# Mutating a minibinder against an ESX-1 secretion-associated protein

The surface this binder covers consists of two helical stretches and the loop between them, on an ESX-1 secretion-associated protein from Actinomycetota. The binder, 77 residues long, meets it mainly with its first and third helices. All structures and changes in binding come from computation, and none has been checked by measurement.

Target sequence: MWATDAVSVPTDGTVPGLGGYPHGDPEAIRAVAAQLRRIAGTLAGVPRPRLDGWESAAAVRTRAQLGSAADQAGRSDDDLRTCATSLDHAADALHADQQTWLAAERRMLDSGKVT

Starting binder: SPSDEDKDSILAVAQVIIKVLLEVNPGFTEDDGKAILKKIEDILKAAKEADEKEADKLLDEVTDEIVGLRISAAENL

The two are predicted to dock like this:
């Protein structure tokens, strides 16, 4: 009976020429990419301290070190957004590979029914 | 001497970095963040009432704490 839409097609076998099912979860990968973009947004918000009323050698060091932290956060923002884009591309590729495998398996199973 | 605005400025840096840590480090809890912020706030209050040499030492301690938070956040990215 092939009336079932069969999200239940087994994925534990092999397909000649393709091998085993490409395991992984594209939507989980995309969720990580979305999380990285949220973290990048938070990093973009790291402030530079003012310290206008604190005029000492330590205050100069603090402004410099915390300003450097803000600059590093800005670089991390860019890196995370680049990584998120790469993860989205990887999710797309994995999804496509999974769809290719499932289509090939279905063709193989349908051929067996014709015998 | 340091103003309340100066203290708030430094605390704001720590608050944002802790927000990152809460997102990236599952072992880092809201209570951990509150404890760190309390520590930093207490040191800054002491620095406000201290002489110049002690205030500078206390500011360096706060800065080291915040730099440590950033390093921890970066290690979890």
């Amino acid at each position: 009976m092939w009336a079932t839409d069969a999200v239940s097609v087994p994925t534990d076998g092999t397909v000649p020429g393709l091998g085993g099912y490409p395991h992984g979860d594209p939507e989980a990968i995309r969720a990580v990419a979305a999380q990285l973009r949220r973290i990048a947004g938070t990093l973009a918000g790291v402030p530079r301290p003012r310290l206008d009323g604190w005029e000492s050698a330590a205050a100069v060091r603090t402004r410099a070190q915390l300003g450097s932290a803000a600059d590093q956060a800005g670089r991390s923002d860019d890196d995370l957004r680049t990584c998120a884009t790469s993860l989205d591309h990887a999710a797309d590729a994995l999804h496509a590979d999974q769809q290719t495998w499932l289509a090939a398996e279905r063709r193989m199973l349908d051929s067996g029914k014709v015998t | 001497s340091p103003s309340d605005e100066d203290k708030d400025s430094i605390l704001a840096v720590a608050q944002v970095i802790i927000k990152v840590l809460l997102e990236v480090n599952p072992g880092f809890t809201e209570d951990d963040g509150k404890a760190i912020l309390k520590k930093i706030e207490d040191i800054l209050k002491a620095a406000k009432e201290a002489d110049e040499k002690e205030a500078d030492k206390l500011l360096d301690e706060v800065t080291d704490e915040i730099v440590g938070l950033r390093i921890s956040a970066a290690e979890n990215l």

Each mutant is made from, and compared with, the incumbent, the best design so far. Mutated positions always belong to the binder.

## Glutamine in place of Glu23 and Ala74

What do two neutral amides do to binding?

Prediction: They strengthen it greatly, and this mutant becomes the incumbent. In the first helix, Glu23 only grazed the target, whereas Gln23 lies against target Ile39 and Thr42 and hydrogen-bonds to the threonine. In the third, Gln74 brushes target Gln72 and Ser76, where alanine made no lasting contact. Position 23 looks more important, but neither mutation is isolated.

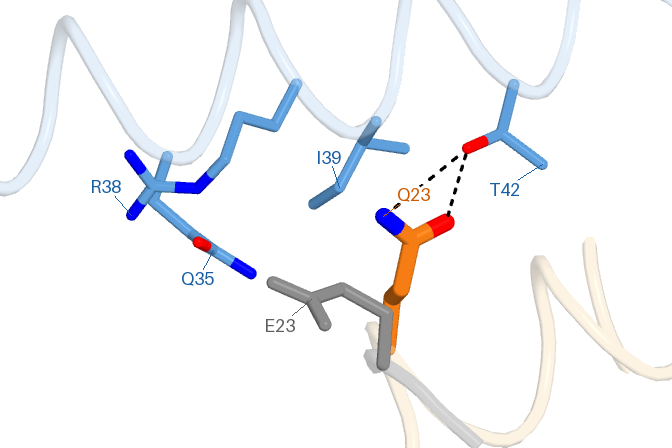
Glutamine in place of Glu23 near target Gln35, Arg38, Ile39 and Thr42, with the old side chain gray, the new orange and the target blue. Here and below, any dashes link polar atoms that lie close in one sampled model; some don't hold up in repeat predictions, and the text doesn't count them.

## Glutamate in place of Ala12, lysine in place of Arg70

How does this pair compare?

Prediction: It scores above the incumbent and replaces it. Glu12 rests on target Pro47, which alanine hardly reached. Lys70 keeps arginine's contact with target Ala69 and hydrogen bond to Gln72, but packs less against that glutamine. Binder Gln74 now also bonds to Gln72, perhaps because lysine leaves room.

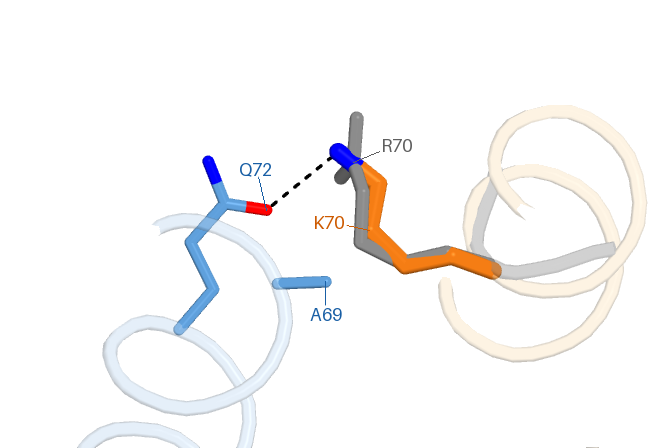
Lysine in place of Arg70, beside target Ala69 and Gln72.

## Serine in place of Glu12

Does side-chain length matter here?

Prediction: Binding is essentially unchanged, and the incumbent stays. Serine gives up most of the contact with target Pro47 at no evident cost, hinting that the previous gain owes more to Lys70.

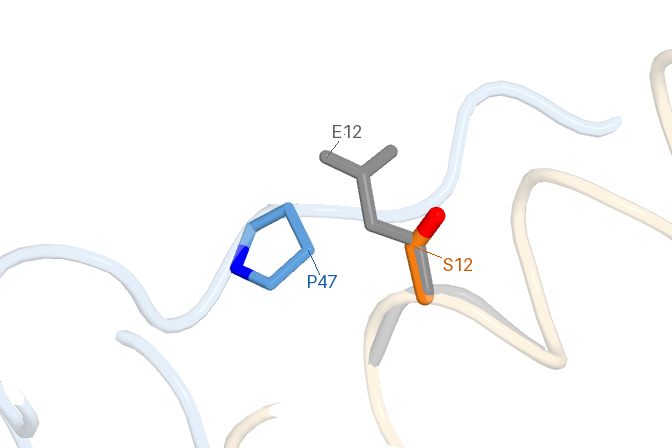
Serine in place of Glu12, beside target Pro47.

## Glutamate in place of Asp60, tyrosine in place of Ile66

What follows from enlarging two third-helix residues?

Prediction: Binding weakens sharply, and the mutant cannot be placed reliably on the target. Asp60 formed a salt bridge with target Arg61, and Ile66 lay against target Leu66. A longer acid or bulky ring could upset that fit.

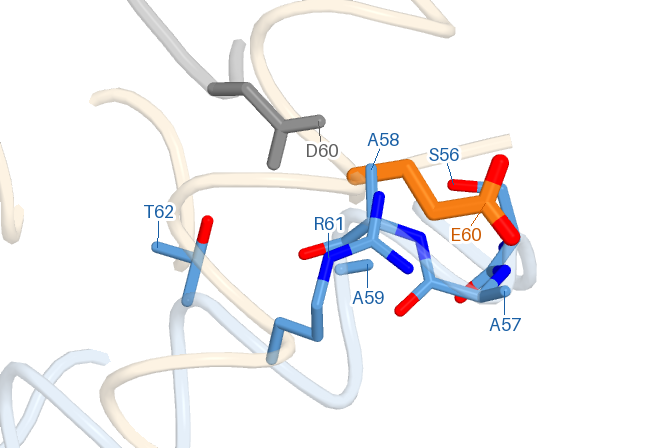
Glutamate in place of Asp60, overlaid on the earlier pose near target Ala58, Arg61 and Thr62.

## Alanine in place of Val20, arginine in place of Lys70

How does trimming one residue while enlarging another fare?

Prediction: The mutant scores far below the incumbent. Alanine scarcely reaches target Thr42 and Leu43, which valine covered. Arg70 again packs against target Gln72 while binder Gln74 loses its hydrogen bond there, so both mutations may contribute.

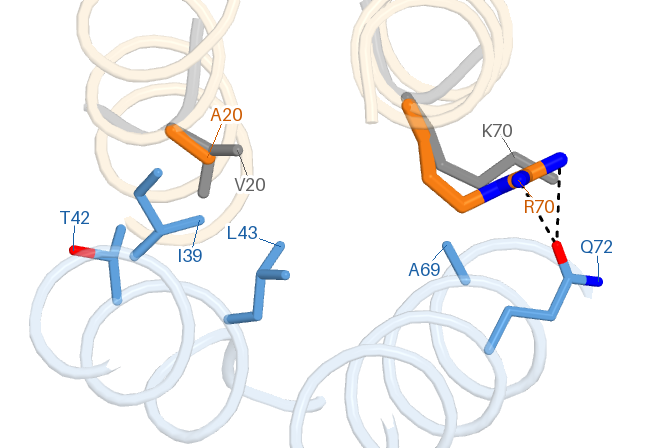
Alanine in place of Val20 and arginine in place of Lys70, with target Thr42, Leu43, Ala69 and Gln72.

## Leucine in place of Pro2, tryptophan in place of Asp56

What do larger hydrophobic groups do here?

Prediction: They weaken binding severely, leaving no trustworthy model of the complex. Pro2, in the binder's opening loop, sat against target Trp54, while Asp56 hydrogen-bonded to target Ser56 and touched Ala58. Both sites may prefer compact residues.

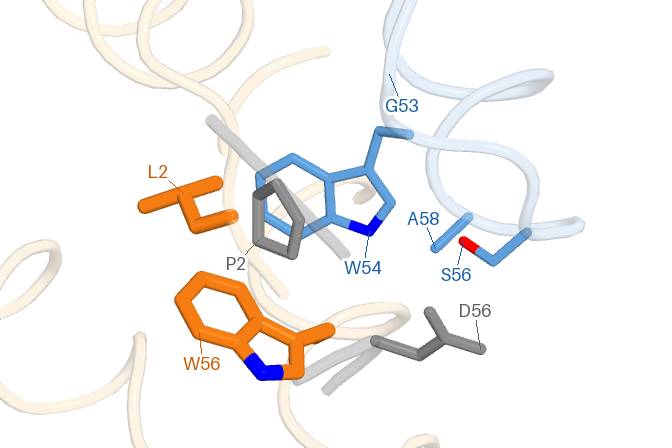
Leucine in place of Pro2 and tryptophan in place of Asp56, overlaid on the earlier pose near target Trp54, Ser56 and Ala58.

## Tyrosine in place of Gln23

How does a ring compare with the amide?

Prediction: Binding is much weaker. Tyrosine still meets target Ile39 but loses both packing and hydrogen bond at Thr42. Binder Val13 and Val16 also lose contacts with target Pro49 and Pro47, respectively, suggesting that the ring shifts the first helix.

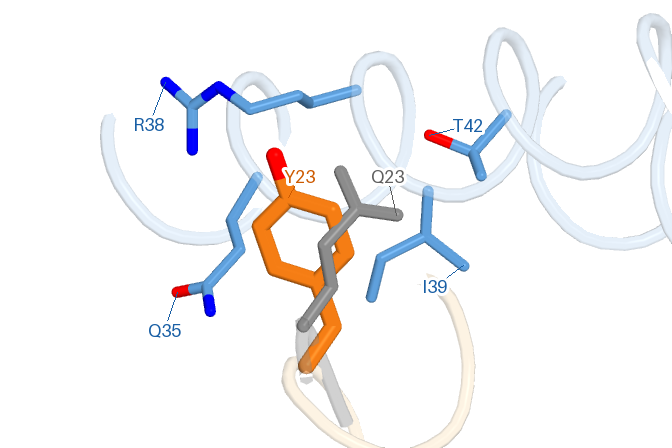
Tyrosine in place of Gln23, near target Gln35, Arg38, Ile39 and Thr42.

## Valine in place of Leu77

What happens when the last residue shrinks?

Prediction: The mutant scores below the incumbent. Leucine lightly touched target Ile39, Ser76 and Leu80, whereas valine settles against Leu80 alone. The contacts do not clearly explain the decline.

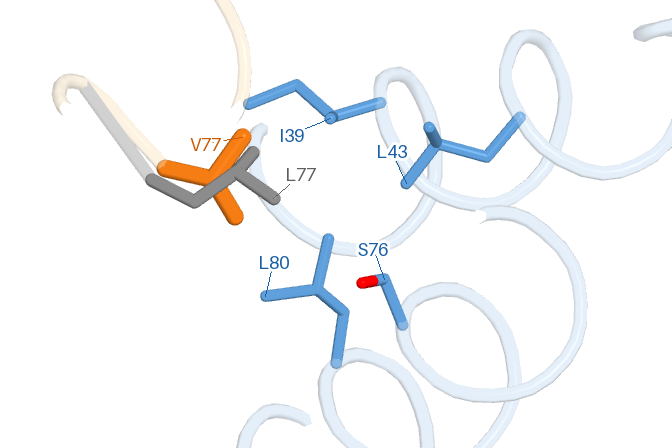
Valine in place of Leu77, near target Ile39, Leu43, Ser76 and Leu80.

## Methionine in place of Pro2

What is the effect of a flexible side chain here?

Prediction: It weakens binding. Methionine still lies against target Trp54, but binder Ala47 loses that contact as Ala55 gains it, and binder Asp6 loses its hydrogen bond to the backbone of target Gly53. Proline's rigidity may help organize this end.

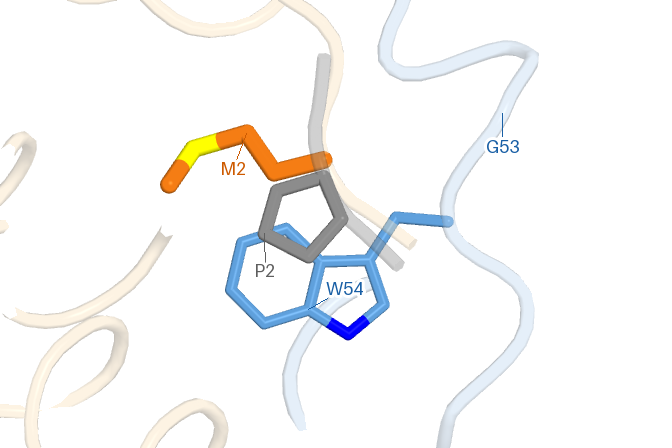
Methionine in place of Pro2, beside target Gly53 and Trp54.

## Histidine in place of Ile10 and Gln23

How do two imidazole rings fare in the first helix?

Prediction: They score far below the incumbent, with no dependable binding position. Ile10 gave target Leu51 a hydrophobic partner, and Gln23 bonded to target Thr42. A rigid, polar ring may suit neither role, though their effects cannot be separated.

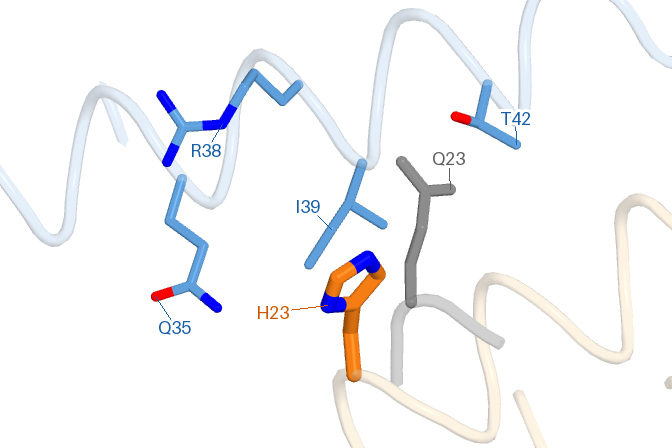
Histidine in place of Gln23, near target Gln35, Arg38, Ile39 and Thr42.

## Alanine in place of Val20

What does this mutation do alone?

Prediction: Binding weakens. Contact with target Thr42 and Leu43 again fades, so valine's branch probably fills useful space. The loss is smaller than when Arg70 accompanied it, suggesting that arginine carries its own cost.

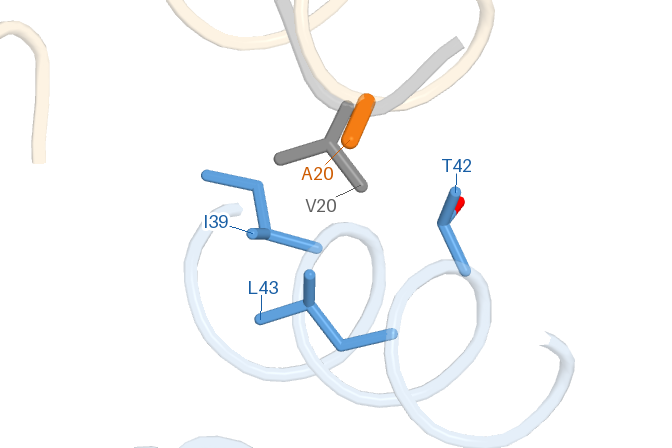
Alanine in place of Val20, near target Ile39, Thr42 and Leu43.

## Alanine in place of Val67, arginine in place of Lys70

Where does this third-helix pair score?

Prediction: Far below the incumbent. Alanine gives up valine's contact with target Gln65, while arginine again leans on target Gln72. Farther off, binder Asp6 and Ser9 lose their hydrogen bonds to the target loop's backbone, suggesting that the whole binder shifts.

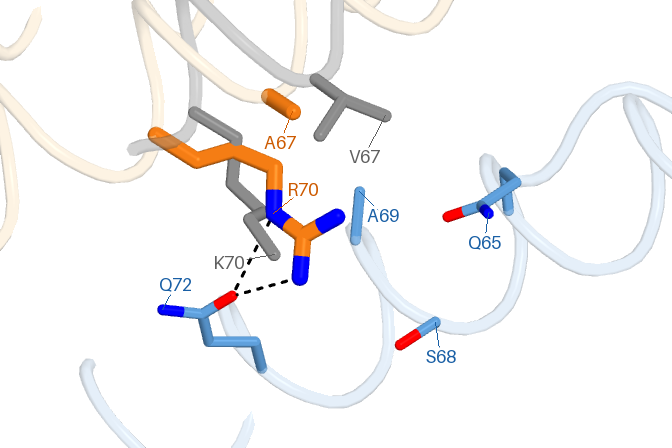
Alanine in place of Val67 and arginine in place of Lys70, with target Gln65, Ser68, Ala69 and Gln72.

## Asparagine in place of Asp6

What does removing this first-helix charge do?

Prediction: It strengthens binding, giving a new incumbent. Aspartate bonded to the backbone of target Asp52 and Gly53. Asparagine bonds to that of Arg50 and Asp52, keeps the Leu51 contact and adds Trp54. An amide can donate as well as accept hydrogen bonds, which plausibly suits exposed backbone. Binder Glu12 also gains a salt bridge to target Arg50, and binder Ile17 meets target Val46.

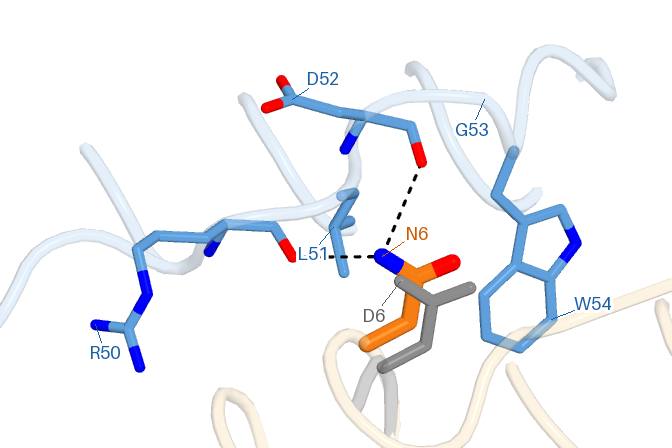
Asparagine in place of Asp6, along the target loop from Arg50 to Trp54.

## Alanine in place of Val20, asparagine in place of Lys70

How do two shorter side chains compare?

Prediction: They weaken binding greatly. Ala20 only skims target Leu43. Asn70, apparently too short, loses lysine's contact with target Ala69 and hydrogen bond to Gln72. Binder Asp56 also lets go of target Ser56 and Ala58.

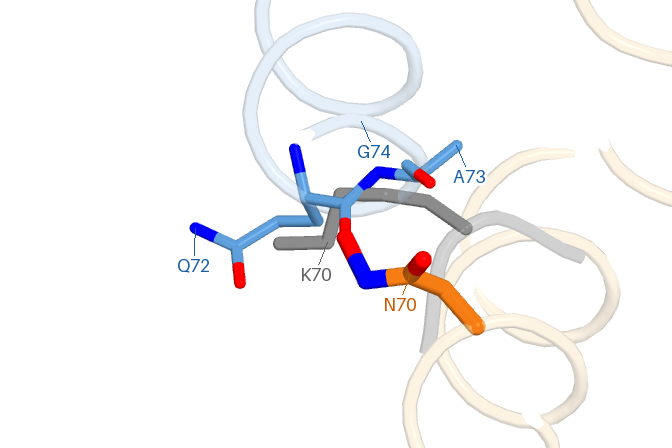
Asparagine in place of Lys70 near target Gln72, Ala73 and Gly74, with the old binder overlaid on the new pose.

## Phenylalanine in place of Glu12, leucine in place of Val16

What does extra bulk in the first helix do?

Prediction: The mutant scores far below the incumbent, and its placement is uncertain. Phenylalanine cannot form Glu12's salt bridge with target Arg50. Val16 nestled among target Thr42, Gly45, Val46 and Pro47, where leucine may not fit. Either mutation could be responsible.

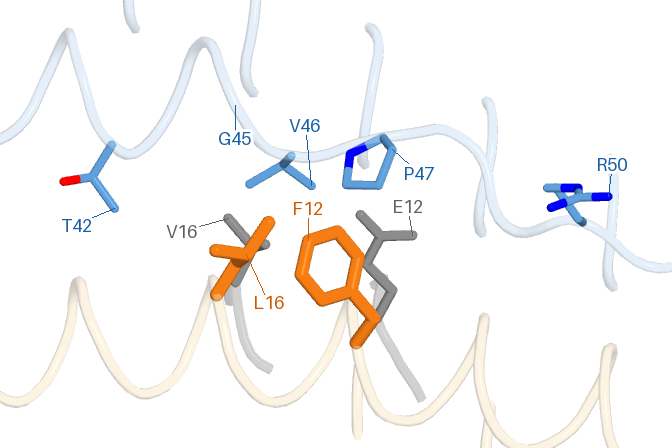
Phenylalanine in place of Glu12 and leucine in place of Val16, with target Thr42, Gly45, Val46, Pro47 and Arg50.

## Tyrosine in place of Ser9, histidine in place of Leu77

How do rings fare at these distant positions?

Prediction: Binding is much weaker, and no reliable arrangement emerges. Ser9 lay close enough to hydrogen-bond to the backbone of target Arg50, so tyrosine may crowd the loop. Leu77 made only light contacts, and histidine's share is unknown.

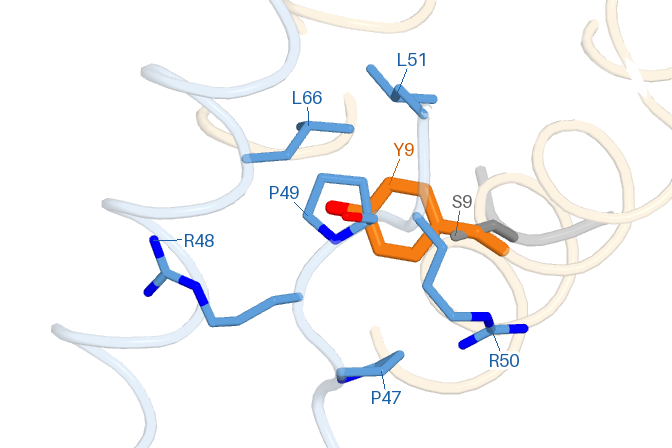
Tyrosine in place of Ser9, overlaid on the earlier pose near target Pro49, Arg50 and Leu51.

## Isoleucine in place of Asp56, arginine in place of Lys70

What is the effect of these third-helix mutations?

Prediction: They weaken binding substantially. Isoleucine lies against target Ala57, Ala58 and Arg61 but cannot reproduce aspartate's hydrogen bond to Ser56. Arg70 keeps the bond to target Gln72 but loses Ala69. The first helix also sheds contacts with the target loop, suggesting a less favorable seating.

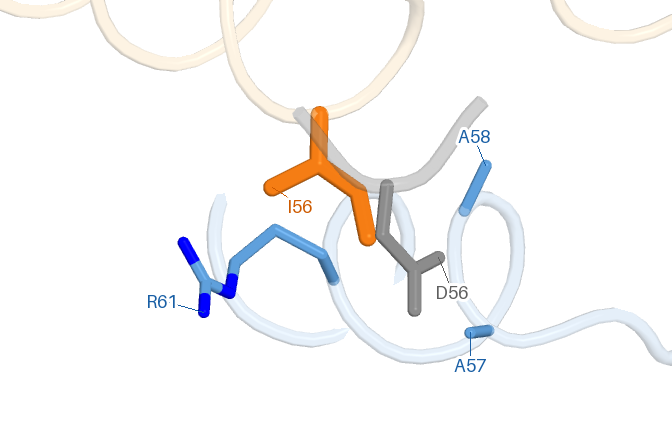
Isoleucine in place of Asp56 near target Ala57, Ala58 and Arg61, with the old binder overlaid on the new pose.

## Serine in place of Glu12, with Asn6 present

How does serine compare now that glutamate forms a salt bridge?

Prediction: It scores about level with the incumbent, which stays. The bridge to target Arg50 and most contact with Pro47 disappear, so both seem dispensable. Exposed salt bridges often contribute little because water competes for the charges.

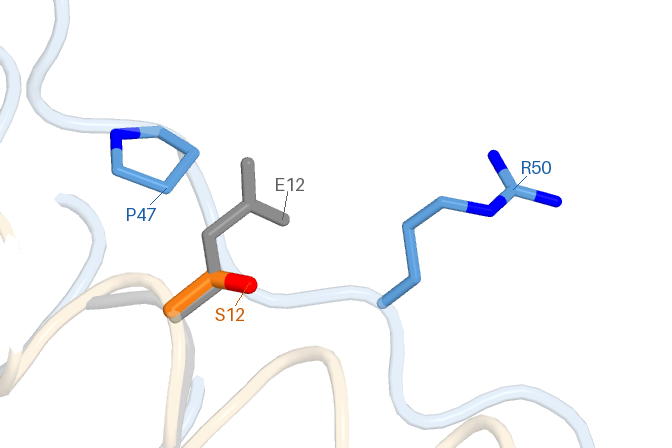
Serine in place of Glu12, near target Pro47 and Arg50.

## Methionine in place of Pro2, with Asn6 present

What does methionine do in this background?

Prediction: It again weakens binding. Both residues lie against target Trp54, so the contacts offer no explanation, though lost rigidity remains plausible.

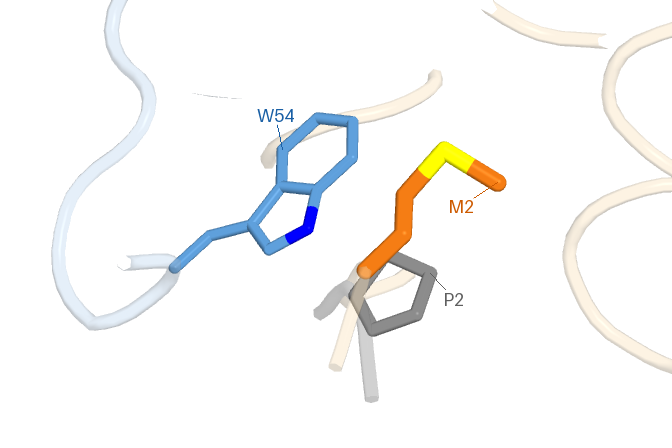
Methionine in place of Pro2, beside target Trp54.

## The best design

The last incumbent carries Asn6, Glu12, Gln23, Lys70 and Gln74. It is predicted to bind far more strongly than the starting design, with a confidently modelled interface.

Final binder: SPSDENKDSILEVAQVIIKVLLQVNPGFTEDDGKAILKKIEDILKAAKEADEKEADKLLDEVTDEIVGLKISAQENL

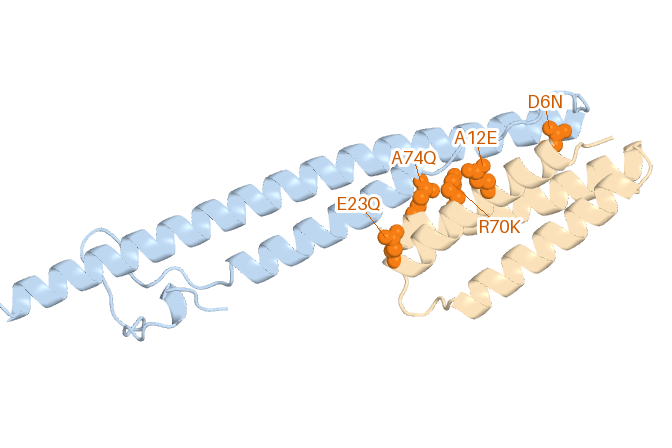
The final complex, with the target pale blue, the binder pale orange and side chains that differ from the start as orange spheres.

## What this target wants

Along the binder's first helix, the predictions favor compact hydrophobic residues flanked by neutral amides. Asn6 bonds to the target loop's backbone, and Gln23 to target Thr42. Between them, Val20 covers target Thr42 and Leu43 better than alanine does. Ser9, Ile10 and Val16 also fit closely, although their replacements come only in pairs. Position 12 accepts glutamate or serine, while the ends favor Pro2 against target Trp54 and Leu77 over valine.

On the third helix, binder Leu59 and Ile66 provide hydrophobic packing, and Asp56 and Asp60 pair with target Ser56 and Arg61. Binder Lys70 and Gln74 share target Gln72. Lysine appears preferable to arginine or asparagine there, though position 70 is never mutated alone.

The predictions argue against trimming Val20, trading short polar residues for hydrophobic bulk, or adding aromatic rings to this interface. Every mutant with a new ring scores far below its incumbent, although only Tyr23 is tested by itself.